# Mutating a nanobody against ThiS

The target is the thiamine biosynthesis protein ThiS from Bacillaceae.

Target sequence: MKLKINGDVVQVPDALKSVKELLEHLKLNDQIIIAEVNEEIIQNEKQNNTQIKENDKIELVRFVGGG

Starting nanobody, numbered sequentially along the chain: EVQLQASGGGLVQPGGSLRLSCAASGITISNYAMSWYRQAPGKQREVVATITRSGNTIYQDSVEGRFTISRDMAKNTVYLQMNSLKPEDTAVYFCNANKYYRGFEDYWGQGTQVTVSS

Predicted structure:
Amino acid sequence: MKLKINGDVVQVPDALKSVKELLEHLKLNDQIIIAEVNEEIIQNEKQNNTQIKENDKIELVRFVGGG
Amino acid sequence: EVQLQASGGGLVQPGGSLRLSCAASGITISNYAMSWYRQAPGKQREVVATITRSGNTIYQDSVEGRFTISRDMAKNTVYLQMNSLKPEDTAVYFCNANKYYRGFEDYWGQGTQVTVSS
Repeated sequence: MKLKINGDVVQVPDALKSVKELLEHLKLNDQIIIAEVNEEIIQNEKQNNTQIKENDKIELVRFVGGG
Repeated sequence: EVQLQASGGGLVQPGGSLRLSCAASGITISNYAMSWYRQAPGKQREVVATITRSGNTIYQDSVEGRFTISRDMAKNTVYLQMNSLKPEDTAVYFCNANKYYRGFEDYWGQGTQVTVSS
């Protein structure tokens, strides 16, 4: 399926069903990531239950913590 | 070359207000999520406010209702309006531009000092 991630068209496997699965596919599962799907902020605890579909507009924002 | 120039810090009494500015060059801020971070002496750097590319805002609980992040696309500038300032808001404030494209692209500004003291 085709997604728009941070303004760029990206092809990802059709088997990906959720925001959490997308983050795992992109190898971002170990970082603090805020996801916005179709201009709606997705709370971290809801990422596993938020579905993704063809042509979804996705914004990924990383927060850099401590040190 | 990308530059984020933070300004507007200073010394202010408790209950006072300051407006921080972050002027960007080398990037267009509408293509990035823009954030303000702060770091107090001896503490870890923490995110304070973020405005996403779509214009959604996210605030740390301790500043929500007191701080407002905004942007001016024509001036390529991000602002942090800080009201009802408290001594615990004393820190160096940094602006950040963040975007994911085959990995995260991060740019950091120089800090501006905010001191809240009687």

All structures and binding effects described here are computed predictions, not laboratory measurements.

## T28A + N98E + Y101S

This mutant ranks about the same as the starting design, which remains the current lead. In CDR3, E98 keeps the hydrogen bond from N98 to the backbone of target R62 and adds a salt bridge to that residue. However, S101 largely gives up the packing of Y101 against target D8, and framework W108 loses target V64, so these changes may cancel. Position 28, in CDR1, has no lasting contact either way.

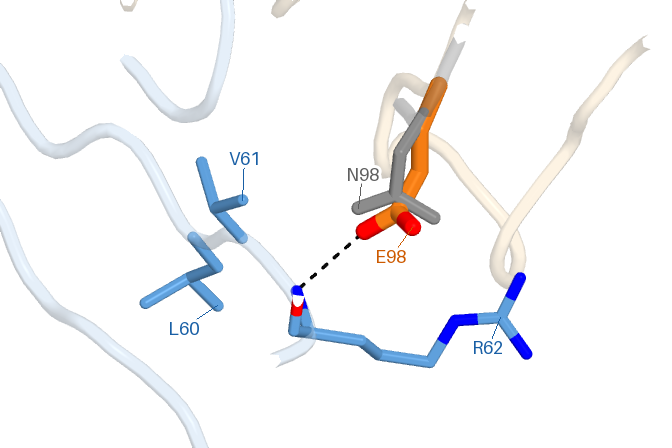
N98E near target L60, V61 and R62, with the old side chain gray, the new one orange and target residues blue. These views use one predicted model apiece and draw its polar contacts as dashes; the text counts only contacts that most of the models share.

## T52Y + N98Q

The modelled interface improves, and this mutant becomes the current lead. In CDR2, T52 hydrogen-bonds to target E36. The larger Y52 instead bonds to the backbone of target I34 and packs against E36, I41 and V61, while binder I58 gains contact with target F63. Q98 preserves the contacts of N98, so tyrosine is the likelier contributor, although this pair cannot separate them.

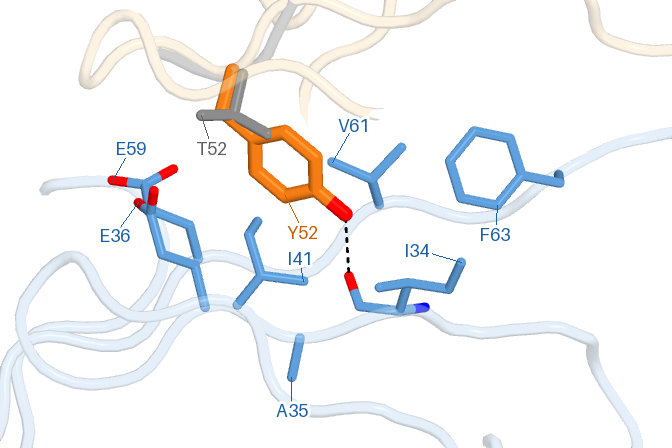
T52Y among target I34, E36, I41, V61 and F63.

## R53P + D106S

The predicted loss is large, and the nanobody can no longer be placed reliably on the target. In the current lead, R53 in CDR2 forms a salt bridge with target E59 and bonds to the backbone of target N6, while D106 in CDR3 pairs with target R62. Neither replacement is charged, and proline may also distort its loop.

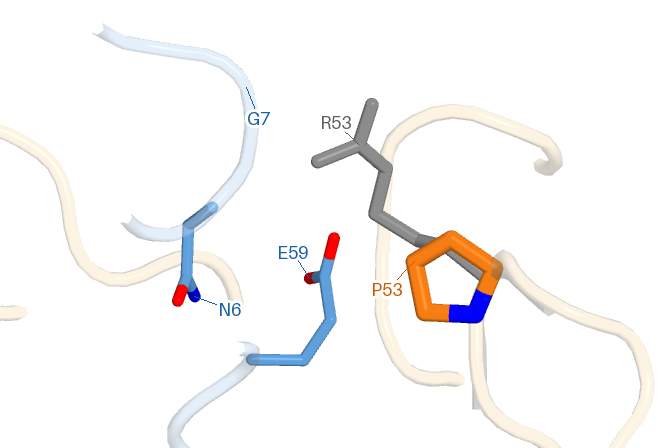
R53P beside target N6, G7 and E59.

## Y100I

This CDR3 mutant ranks worse. Y100 rests against target I5, N6 and L28, whereas I100 packs against L60, V61 and R62 and bonds to N6 through its backbone. Meanwhile, binder F104 loses target I33 and L60, suggesting that isoleucine competes for the same hydrophobic surface.

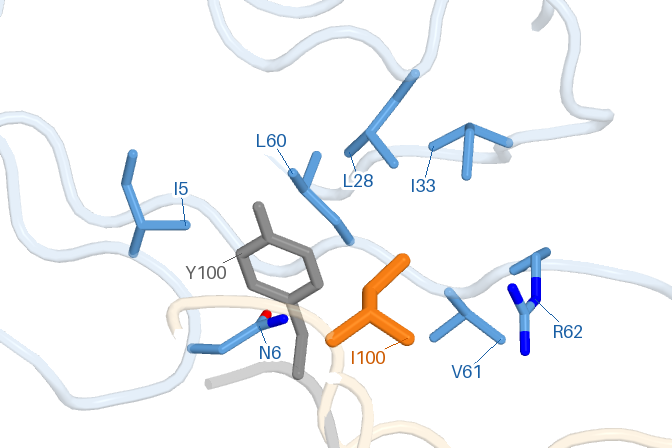
Y100I near target I5, N6, L28, L60, V61 and R62.

## Y100W

With tryptophan here, the predicted effect is negative. W100 keeps target I5 and reaches L26, but loses N6 and L28. The larger ring apparently offers no better fit at this position.

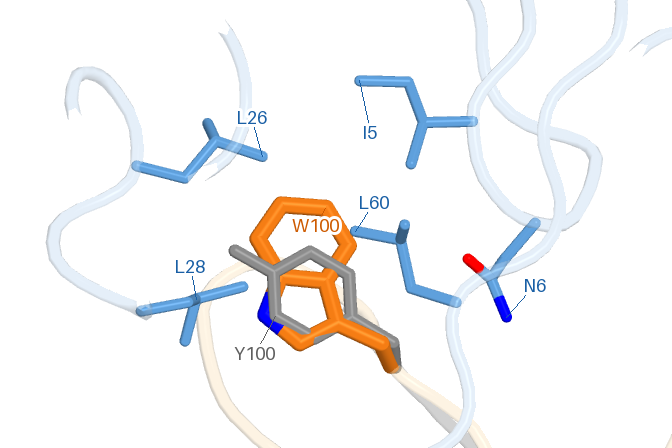
Y100W with target I5, N6, L26 and L28.

## Y52T + Q98D + D106F

This combination is expected to be a weaker binder. T52 recovers its hydrogen bond to target E36 but surrenders the tyrosine's packing and bond to I34. D98 still bonds to the backbone of target R62 without packing against it, and F106 trades the R62 salt bridge for contact with target V64. Any of these could contribute.

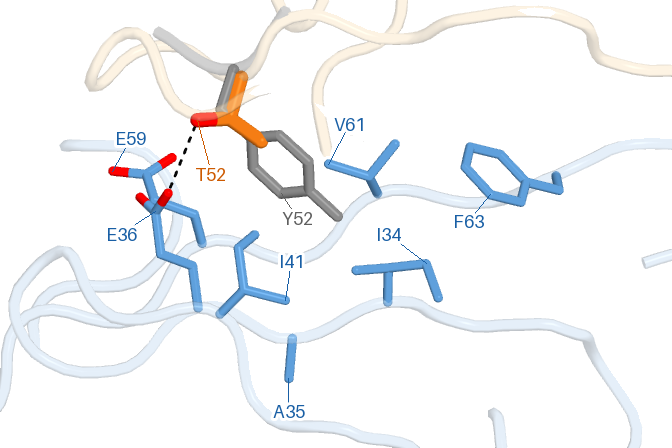
Y52T near target I34, E36, I41 and V61.

## Y100R

Arginine brings a predicted gain and is carried into the current lead. R100 itself only grazes target N6, but its neighbors rearrange. Binder Y101 leaves target D8 for I5 and N6, and the backbone of binder K99 bonds to N6, although F104 loses target I33 and L60. The benefit may come from how CDR3 settles, since no direct arginine contact explains it.

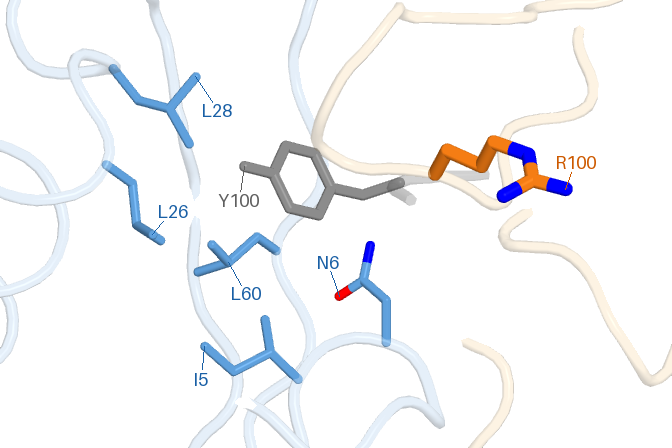
Y100R alongside target I5, N6, L26 and L28.

## R53G + R102L

The mutant ranks far worse, and its position on the target is uncertain. Glycine removes the salt bridge and packing between R53 and target E59. R102, in CDR3, only brushes target L26 in the current lead, which makes position 53 the more likely cause.

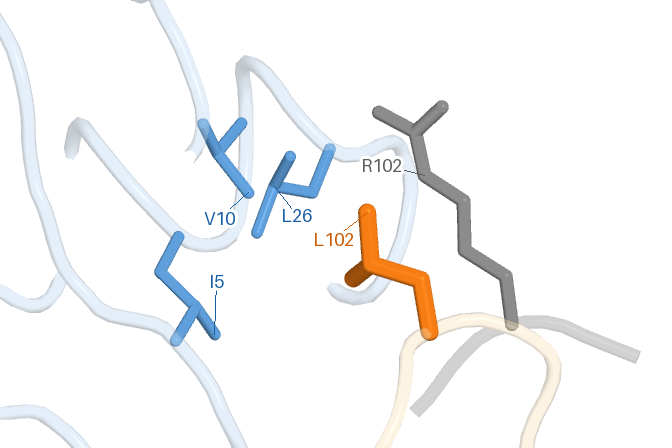
R102L near target I5, V10 and L26, with the mutant laid onto the earlier design's pose.

## R53K + Y101V

The modelled interface deteriorates. K53 retains both the packing and the salt bridge with target E59. Y101 spans target I5, N6, L26, L28 and L60, while the shorter V101 covers only L28, L60 and V61. Reduced coverage could matter in this loop arrangement, but the lysine's effect is not isolated.

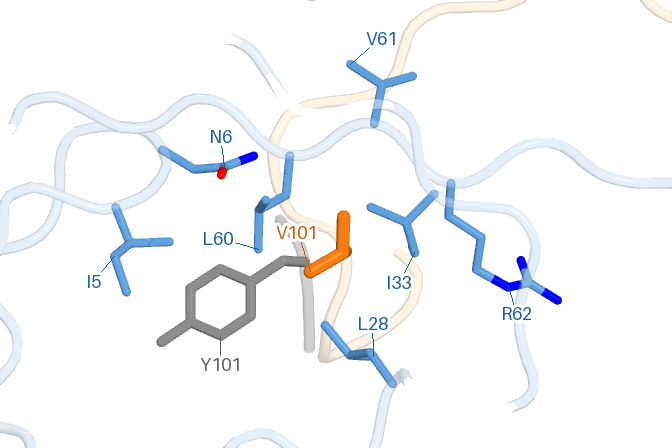
Y101V among target I5, N6, L28, L60 and V61.

## Y101R + R102A + F104Y

These CDR3 mutations produce a large predicted loss. None of the new side chains holds a stable contact, so the packing of Y101 disappears along with that of F104 against target L28 and R62. Adding a charge and a hydroxyl group beside a largely hydrophobic patch plausibly displaces the loop.

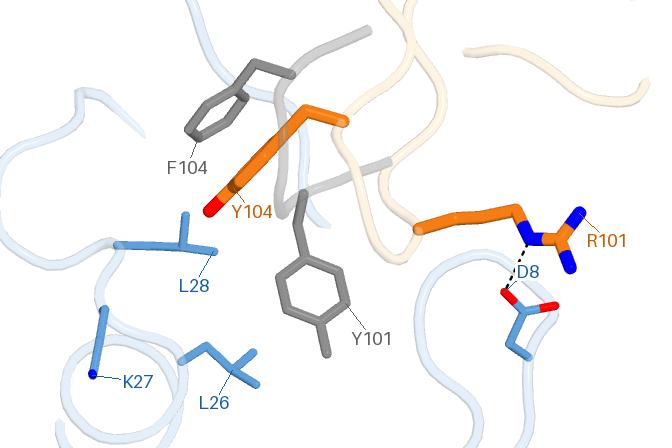
Y101R and F104Y near target D8, L26, K27 and L28, with the old binder laid onto the new pose.

## T28S + Y101S + R102G

This mutant ranks better and takes over as the current lead. S101 exchanges the tyrosine's broad packing for a hydrogen bond to target D8, which G102 also skims. Binder F104 regains target I33 and L60, and R100 now packs against target N6. S28 stays clear of the interface.

Smaller residues may let CDR3 seat F104 more fully. Y101S also appears in the earlier neutral mutant, so any benefit probably depends on its neighbors.

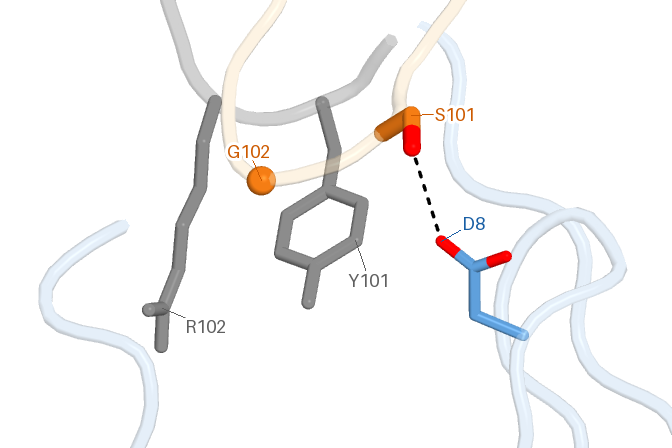
Y101S and R102G beside target D8, with the old binder laid onto the new pose.

## S35F + Y52L + S54T

The predicted effect is negative. L52 preserves the tyrosine's packing but has no hydroxyl to bond with the backbone of target I34. In CDR1, F35 packs against target V61 and F63, where serine makes little contact, but binder A33 loses V61. In CDR2, T54 keeps the hydrogen bond to target E36 and loses contact with E39. The added hydrophobic packing seems insufficient to offset these losses.

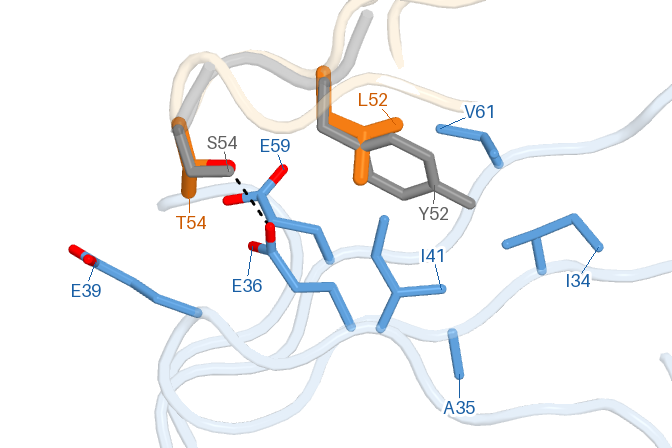
Y52L and S54T near target I34, E36, E39, I41 and V61.

## S54N + D106S

A much weaker binder is expected, and no dependable binding arrangement emerges. S54 hydrogen-bonds to target E36 and sits against E39, a spot that may be too tight for asparagine. S106 also lacks the charge to pair with target R62, so either mutation could be responsible.

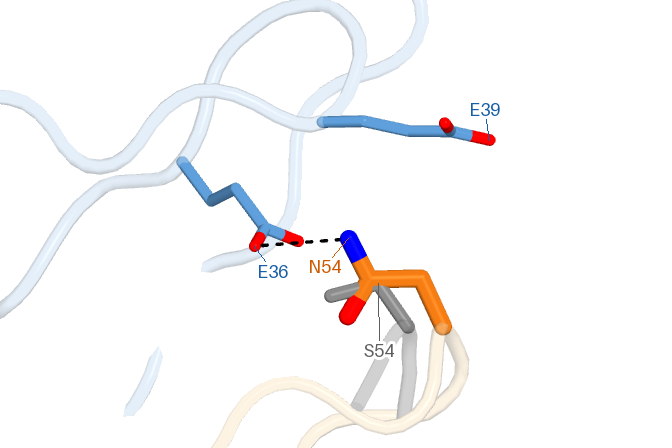
S54N next to target E36 and E39.

## Y52G + F104K

The modelled interface deteriorates sharply, leaving the binding mode unresolved. Glycine removes the ring that covers target E36, I41 and V61. Lysine puts a charge where F104 nestles among target L28, I33, L60, V61 and R62, probably a poor match for that mostly nonpolar surface.

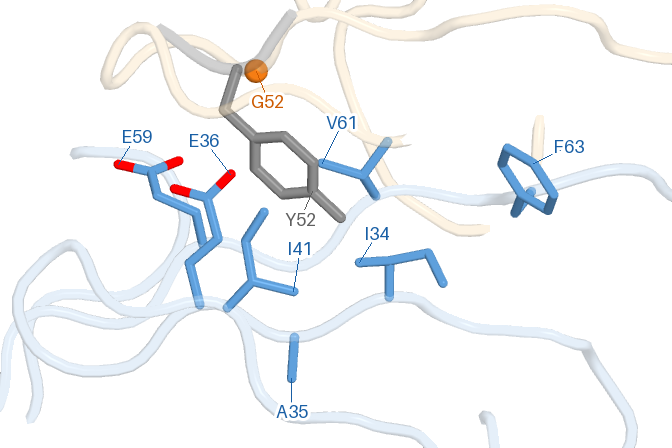
Y52G with target I34, E36, I41 and V61.

## N56D + F104H + D106V

This mutant ranks far worse and cannot be positioned with confidence. N56, in CDR2, hydrogen-bonds to target E36 and the backbone of E39. Aspartate lacks its amide donor and may be repelled by these acidic residues. Histidine also makes position 104 more polar, and V106 cannot form the salt bridge to target R62.

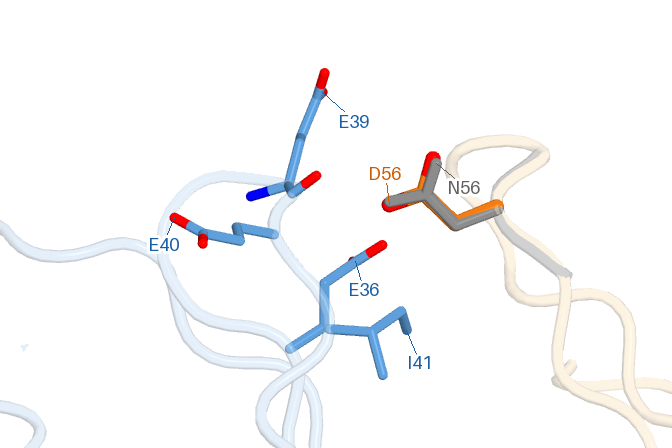
N56D near target E36, E39, E40 and I41, with the mutant laid onto the earlier design's pose.

## Y52S

Serine gives a predicted loss. Like threonine, it bonds to target E36 but misses the I34 backbone and the packing on I41 and V61. Binder I58 again loses target F63. As a lone mutation, it supports the value of tyrosine's ring and reach.

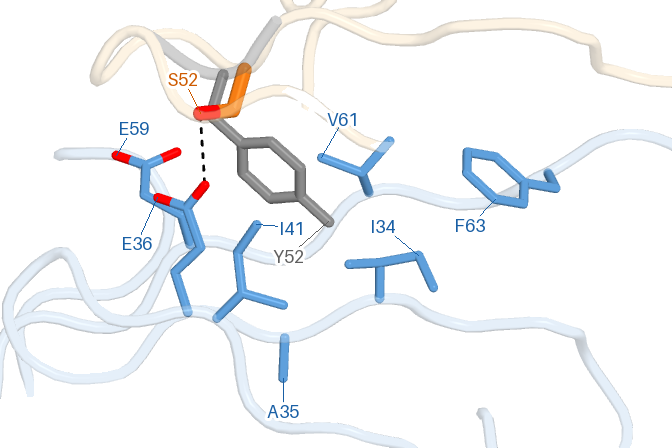
Y52S among target I34, E36, I41, V61 and F63.

## F104T

The predicted effect is strongly negative. T104 keeps none of the phenylalanine's contacts, while binder R100 loses its packing on target N6 and S101 its bond to target D8. This single change suggests that F104 anchors the surrounding loop.

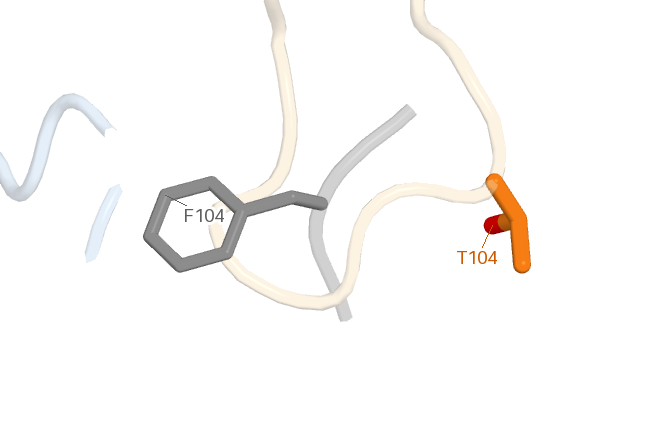
F104T, with the old binder laid onto the new pose and no target residue close enough to draw.

## What the predictions favor against ThiS

The best design carries T28S + T52Y + N98Q + Y100R + Y101S + R102G. It ranks far better than the start, and its interface is modelled with confidence.

Final sequence: EVQLQASGGGLVQPGGSLRLSCAASGISISNYAMSWYRQAPGKQREVVATIYRSGNTIYQDSVEGRFTISRDMAKNTVYLQMNSLKPEDTAVYFCNAQKRSGGFEDYWGQGTQVTVSS

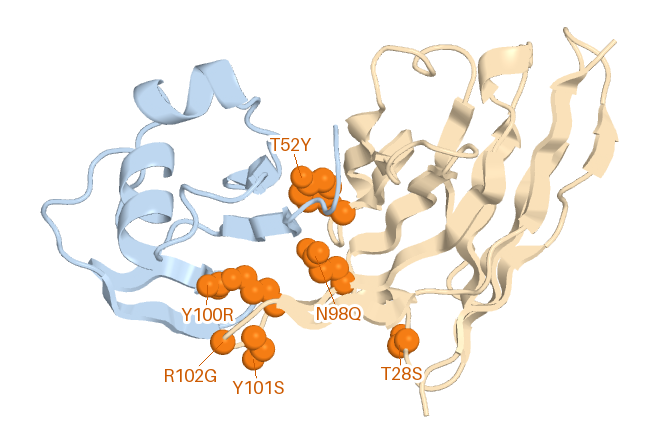
The final complex, with the target pale blue, the binder pale orange and side chains that differ from the start as orange spheres.

The predictions favor an aromatic anchor in each of CDR2 and CDR3. Tyrosine at binder position 52 combines packing on target I41 and V61 with a hydrogen bond to the I34 backbone. Phenylalanine at 104 covers the hydrophobic patch of target L28, I33, L60 and V61. Every mutant that replaces either ranks worse, though most carry other mutations too.

Around these anchors, the favored designs keep complementary charges, with binder R53 facing target E59 and D106 facing target R62. Compact hydrogen-bond donors, S54 and N56, serve target E36, while an amide at 98 meets the R62 backbone. Framework residues Y37, V47 and W108 hold target F63 and V64.

At the CDR3 tip, the models prefer arginine at 100 followed by small residues, with S101 bonding to target D8. They argue against isoleucine or tryptophan at 100, small side chains at 52 and polar ones at 104. Combined mutants also suggest avoiding an acidic residue at 56 or the removal of either salt bridge.